Biochemist: The target is an NAD(P)-binding domain-containing protein from Thermotogae, with this sequence: MKIIIFGGTGRVGRVILDRALNDNHIVTIFVGNVSKLTVRKENLRIFQGDVFNSQSVRDAIRGQDAIVSALGPDNSGSVNDTLAVAMRNIVNAARDTEVSKLVTIANSGILQLSPRELRLDSPNYPQYLKKSSREFMDAFEILKTSELDWVVVCPPFMSFSEGNQSYRVSADFLPENGEKISIQDVAEFAYKQLFTSEYTQKRVGIAY

Our 66-residue minibinder starts as: MDLEAALENFEDLDEEEVEEMKAKVEELMEEQKRSPEPNPEAMRHLEHVLEAIEEKLEEFRRERRQ

Predicted starting complex, target first:
Amino acid sequence: MKIIIFGGTGRVGRVILDRALNDNHIVTIFVGNVSKLTVRKENLRIFQGDVFNSQSVRDAIRGQDAIVSALGPDNSGSVNDTLAVAMRNIVNAARDTEVSKLVTIANSGILQLSPRELRLDSPNYPQYLKKSSREFMDAFEILKTSELDWVVVCPPFMSFSEGNQSYRVSADFLPENGEKISIQDVAEFAYKQLFTSEYTQKRVGIAY
Amino acid sequence: MDLEAALENFEDLDEEEVEEMKAKVEELMEEQKRSPEPNPEAMRHLEHVLEAIEEKLEEFRRERRQ
């Protein structure tokens, strides 16, 4: 399988990258700066580009079988370099190049608290998470109107412990009393979504 | 300090940066304890962040003892 990963140097993305390489997929990692990348494998390809440039993203996605986005909100201060812009470019490129599978990582803020209310809009949602959660939600609004085979993995606090593969998942909602999950288990679940349609066009809450 | 950005780069933070992060988390926790309208979800999230910070600081202490 030919897989392209955006955000492959981040905490979740690097675990997905390792899983895909170890399974002998042909993996392309999209990076802005190649000088920080030290991994070398015969099945690893490096595409240097700008995720905020639509042509760059289209060129990178063309010919791929599936897309993973582990991008998070950009803290560079540029008003034009938002997660929503990156998602728009990815969605448009996927459509234009006929690549339909897209697995992405957000956070639990974009899950439902009830049928009519998002967690990020609740007075009980941590204030210091609202800005990043709003950025994830803006990107999701773009994604949900697409016809792609997308899945959005939505963890709460992600710990640095080893995974135990004993987690709960829930479509559109956070599992009851879910507070945390390891980065390893988030990445495992996200990686598995590349090979299944069970959660197509769902936000998926994941937690212990 | 943006806690989520700090968590994204957590593995690469040096000890001084982790101590600064700890101070910010403790400040937010004290604000919750003094609030007339405390937020239990925020407090639980901060407790998880503090646990990760404490583990990282203990790693730095172990490295110095070697």

Where does it sit?

Structural biologist: Its helices 1 and 3 cover the target's P126, Y128, F157 and F160, a largely nonpolar surface bordered by R11, R119, N124 and E179. All structures and shifts in binding here are computed, with no measurement to confirm them. Each step alters the parent, meaning the best design so far.

Biochemist: What do L3N and E8Q in helix 1 do, with E41V and A42R in helix 3?

Structural biologist: L3 touches target Y128, A42 meets P126 and Y128, and E8 and E41 form salt bridges with R11 and R119. Predicted binding is greatly reduced, and no reliable pose emerges. Removing both bridges may contribute.

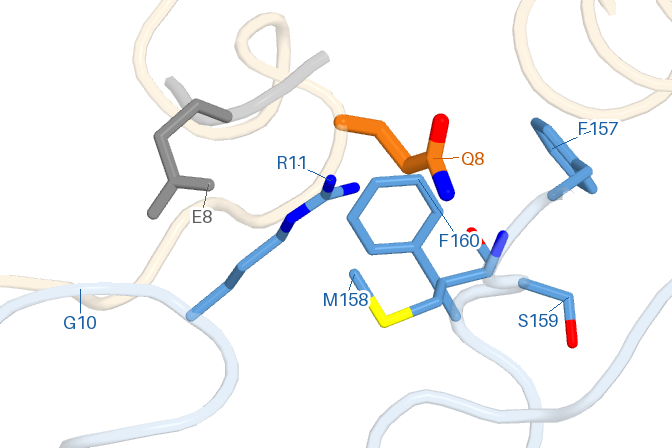
E8Q laid onto the parent's pose near target R11 and F160, with the old side chain gray, the new orange and target residues blue. Dashes in these pictures mark polar contacts in a single prediction; the description keeps to bonds found in a majority of the models.

Biochemist: What about E41D alone?

Structural biologist: E41 pairs with target R119 and rests against P126. Predicted binding is weaker. Aspartate only grazes N124 and P126; one carbon shorter, it probably cannot reach the arginine.

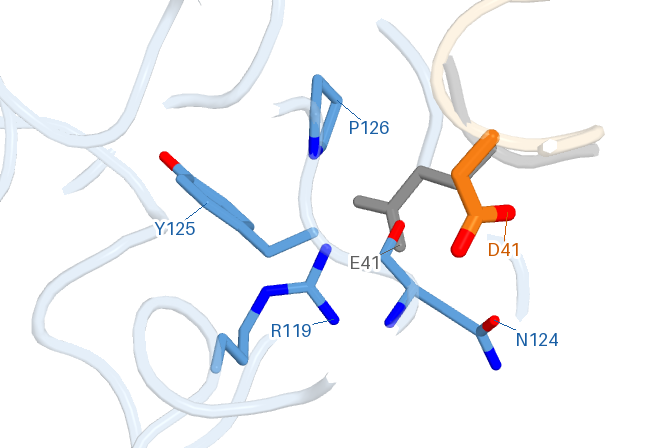
E41D beside target R119, N124 and P126.

Biochemist: And E8W, E11W, A42W and R44N?

Structural biologist: E8 and R44 pair with target R11 and E179, E11 in helix 1 touches F160, and A42 meets P126 and Y128. The set is predicted to be very harmful. W8 gains contacts around target L71 and F136, but both original salt bridges go, and binder L46 leaves Y128. The bulky rings may disturb the fit.

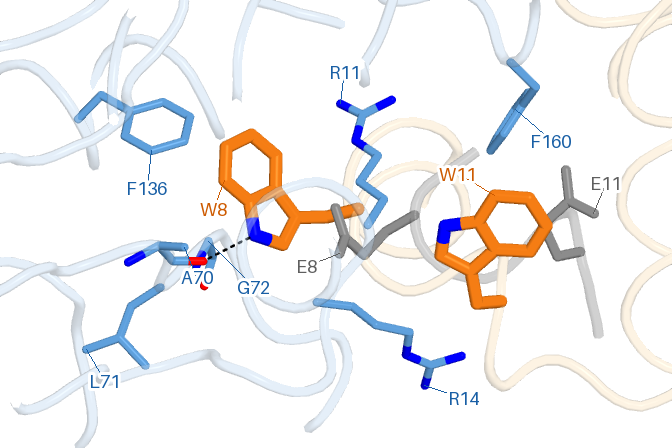
E8W and E11W among target R11, R14, F136 and F160.

Biochemist: What happens with A5E and A52E?

Structural biologist: A5 in helix 1 brushes target N75, and A52 in helix 3 touches F160. Predicted binding is improved, making this the parent. E5 has no lasting contact, while E52 spans target F157, S159 and F160, so its longer side chain is the likelier contributor.

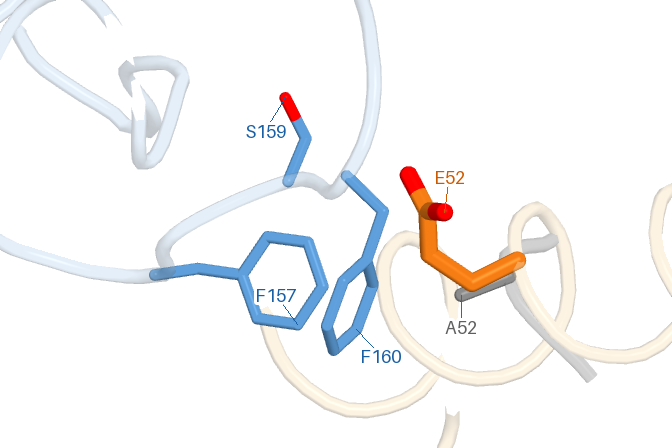
A52E with target F157, S159 and F160.

Biochemist: And N39S, in the loop before helix 3?

Structural biologist: N39 hydrogen-bonds to the backbone of target N124. Serine is predicted to stabilize the complex and is carried forward. It keeps that bond and adds another to N124. Binder E41 also engages N124, and E52 bonds to F160's backbone. A smaller residue may let the loop settle closer.

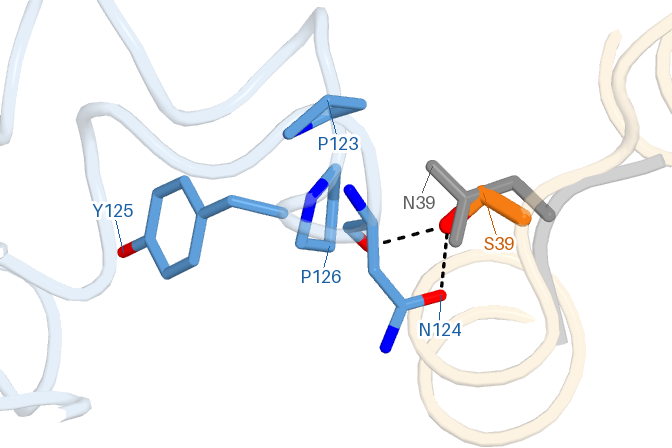
N39S beside target N124, Y125 and P126.

Biochemist: How about L28M and K33R in helix 2, with P40R and V49S in helix 3?

Structural biologist: L28 and P40 skim target Y128 and N124 respectively, V49 touches F157, and K33 has no steady partner. Predicted binding is stronger, and all four enter the parent. M28 lies against Y128, R40's backbone bonds to N124, and R33 stays free. S49 nearly leaves F157, which binder L7 now reaches. Methionine's reach and the backbone freed by replacing proline may help, though neither is isolated.

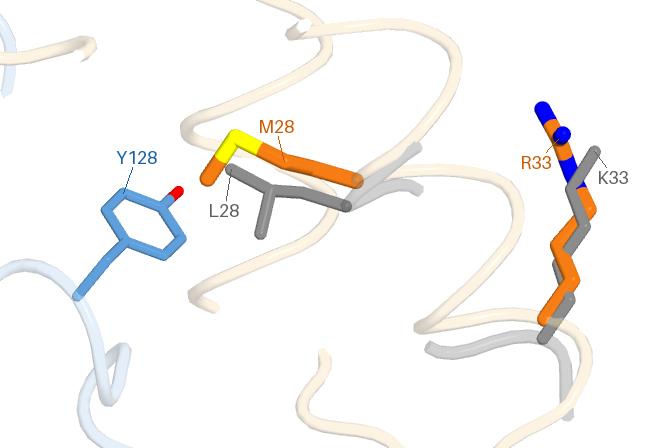
L28M and K33R with target Y128.

Biochemist: What of L3R and L7Q in helix 1?

Structural biologist: These leucines lean on target Y128 and F157. Predicted binding is far weaker. The binder shifts, R3 meets target F52, and Q7 only brushes R11. Polar side chains probably suit those aromatic rings poorly here.

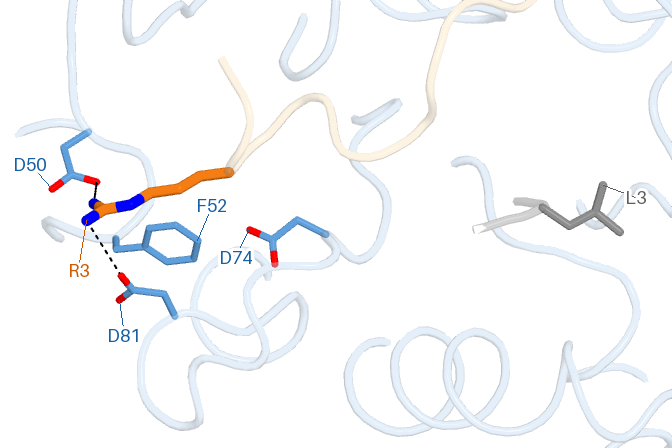
L3R, with the old binder laid onto the new pose, near target D50, F52 and D74.

Biochemist: And E11L with H48F?

Structural biologist: E11 now pairs with target R14 and touches F160; H48 in helix 3 contacts F157 and K180 and bonds to E179. Predicted binding is essentially unchanged, so the parent stays. Both replacements keep the packing without the polar bonds, suggesting those bonds are dispensable or compensated.

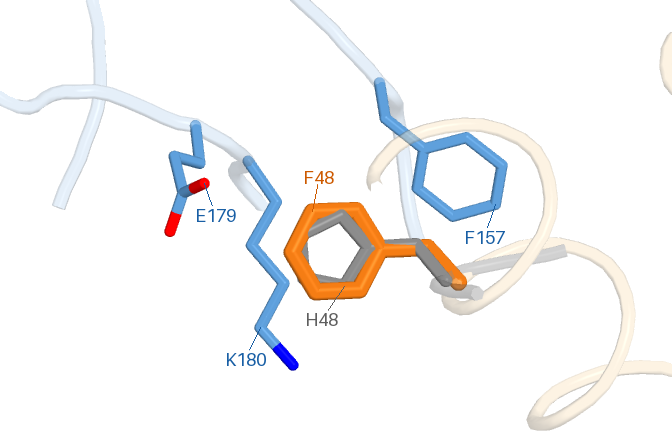
H48F beside target F157, E179 and K180.

Biochemist: What about E41D, H45N, H48Q and S49I, all in helix 3?

Structural biologist: E41 pairs with target R119, H45 nestles among Y128, L129 and F157, and H48 and, faintly, S49 meet F157. Together they are predicted to destabilize the complex. I49 gains contact with F157, but D41 loses the bridge, and N45 gives up L129 and F157 while still bonding to Y128. The bridge is a likely factor, given E41D alone.

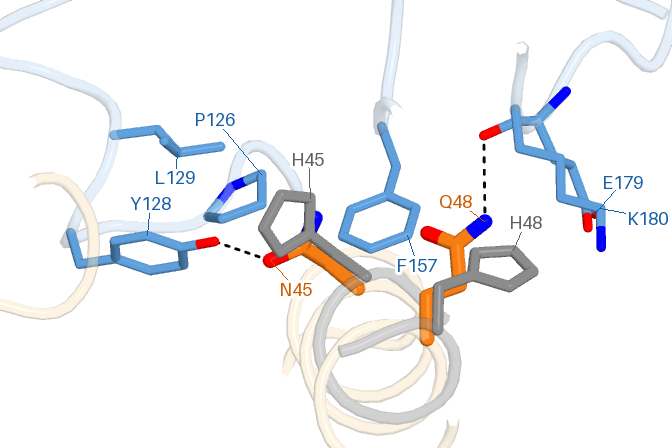
H45N and H48Q among target Y128, L129, F157 and E179.

Biochemist: And E5R with A42E?

Structural biologist: E5 has no regular partner, while A42 sits against target P126 and bonds through its backbone to Y128. Predicted binding is sharply reduced. The binder moves, leaving both new residues with only glancing contacts. Glutamate may be too large and charged for alanine's place, though E5R could contribute.

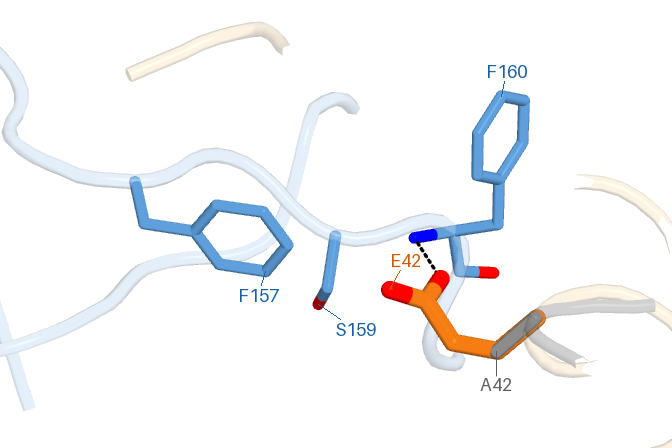
A42E, with the old binder laid onto the new pose, near target F157, S159 and F160.

Biochemist: What does R44F do?

Structural biologist: R44 in helix 3 forms a salt bridge with target E179. The change is predicted to be harmful. The ring touches E179 and K180 but cannot pair charges, which probably matters. Binder S39 also loses contacts with N124.

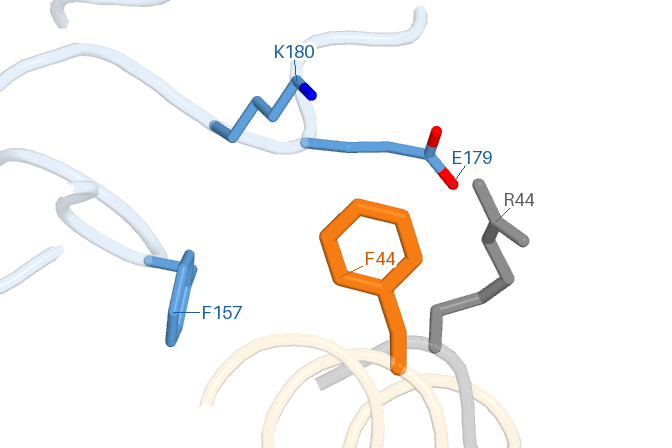
R44F near target F157, E179 and K180.

Biochemist: And F10Y in helix 1?

Structural biologist: F10 rests against target F160. With tyrosine, predicted binding is weaker. The ring still meets F160, while binder L3 loses Y128; the contacts do not clearly explain why a hydroxyl does this.

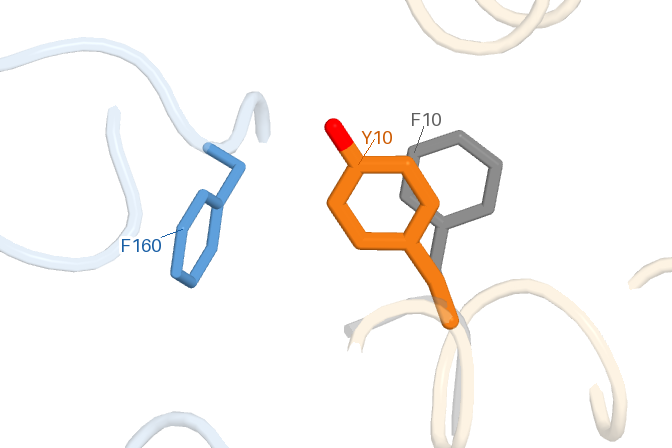
F10Y with target F160.

Biochemist: How do R40S and H48Y fare?

Structural biologist: R40's backbone bonds to target N124, and H48 meets F157, E179 and K180. The pair is predicted to be harmless but no gain, so the parent stays. S40 keeps the backbone bond and adds another, while Y48 preserves histidine's contacts. Arginine's side chain thus seems unnecessary at 40.

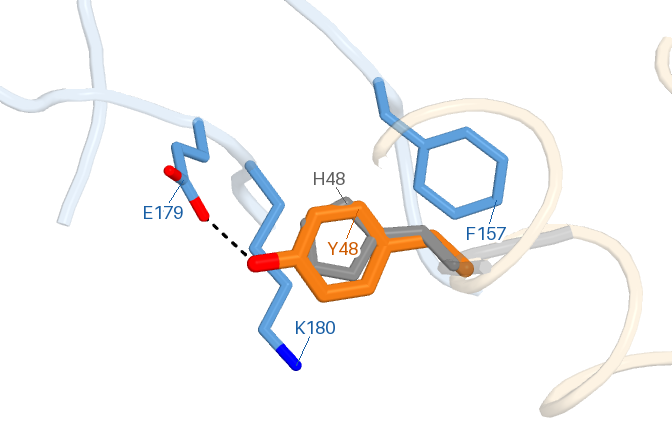
H48Y beside target F157, E179 and K180.

Biochemist: What about F10V, R44Y, H48E and E52I?

Structural biologist: F10 and E52 contact target F160, while R44 and H48 engage E179. Predicted binding is much weaker, with no dependable pose to inspect. Removing a positive charge and adding a negative one near E179 could cause repulsion, but no change is isolated.

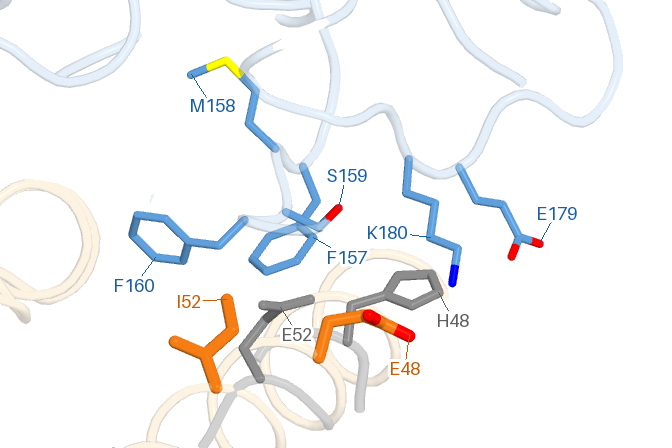
E52I and H48E with target F157, F160, E179 and K180.

Biochemist: And E41F?

Structural biologist: E41 bridges to target R119 and touches N124 and P126. Predicted binding is reduced. Phenylalanine lies against Y125 and P126, apparently too little to repay the lost bridge and binder R40's lost bond to N124.

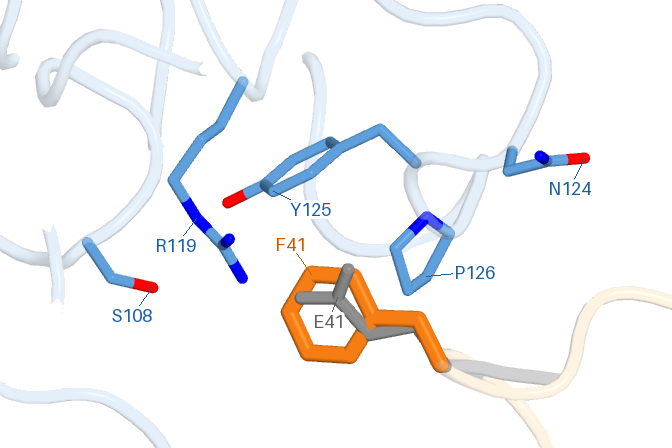
E41F among target R119, N124, Y125 and P126.

Biochemist: What of F10M with E41A?

Structural biologist: F10 meets target F160, and E41 pairs with R119. These changes are predicted to destabilize the complex greatly. M10 still touches F160, and A41 keeps N124 and P126, but the bridge goes and binder L3 leaves Y128. Costs at both positions may add up.

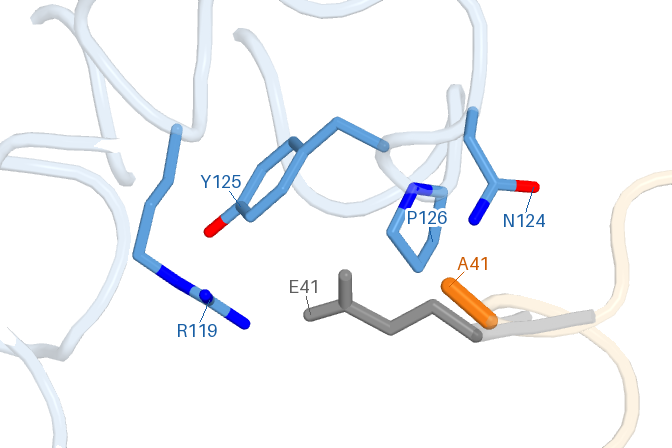
E41A near target R119, N124 and P126.

Biochemist: And E11F, S39N, S49V and E52D?

Structural biologist: E11 pairs with target R14, S39 bonds to N124, S49 skims F157, and E52 spans F157, S159 and F160. Predicted binding is weaker. D52 keeps those contacts and V49 meets F157, but F11 touches R14 without a salt bridge, and N39 retains only its bond to N124's backbone. Undoing the helpful serine probably contributes.

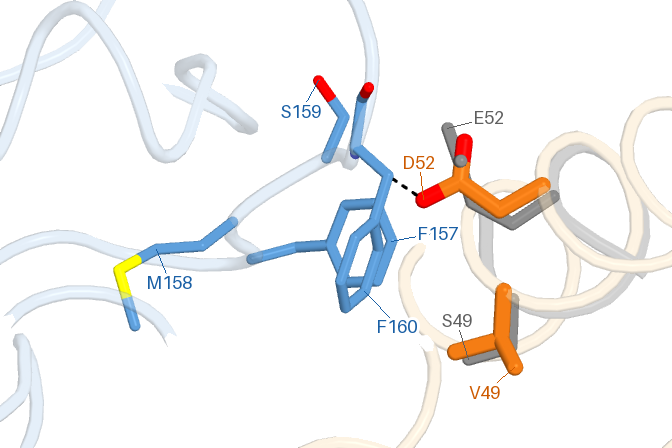
E52D and S49V with target F157, S159 and F160.

Biochemist: Which design is best overall?

Structural biologist: The parent carrying A5E, L28M, K33R, N39S, P40R, V49S and A52E. Its predicted binding is far stronger than the starting design's, and its interface is confidently modelled. Its sequence is: MDLEEALENFEDLDEEEVEEMKAKVEEMMEEQRRSPEPSREAMRHLEHSLEEIEEKLEEFRRERRQ

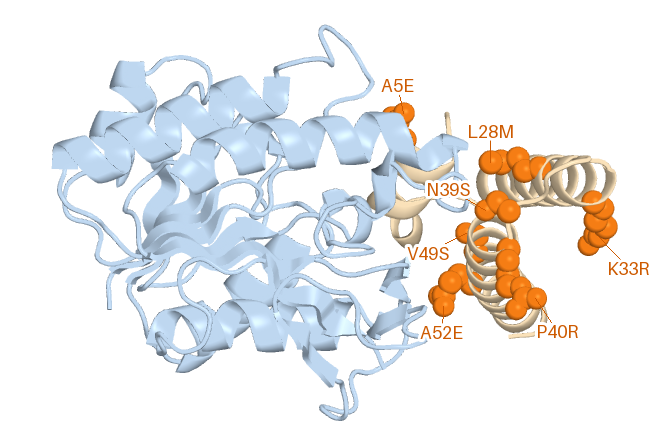
The final complex, with the target pale blue, the binder pale orange and side chains differing from the start as orange spheres.

Biochemist: What does this target want from a binder?

Structural biologist: The predictions favor glutamate at 41 for target R119, arginine at 44 for E179, serine at 39 for N124, and phenylalanine at 10 for F160, each supported by a single change. Less certainly, combined changes support nonpolar L3, L7 and M28 against target Y128 and F157, a small residue at 42, histidine at 45 and glutamate at 52. Position 48 appears to accept several aromatic rings.

The predictions disfavor shortening or neutralizing binder E41, making the helix 1 contact leucines polar, and trading the salt bridges at 41 and 44 for bulky rings.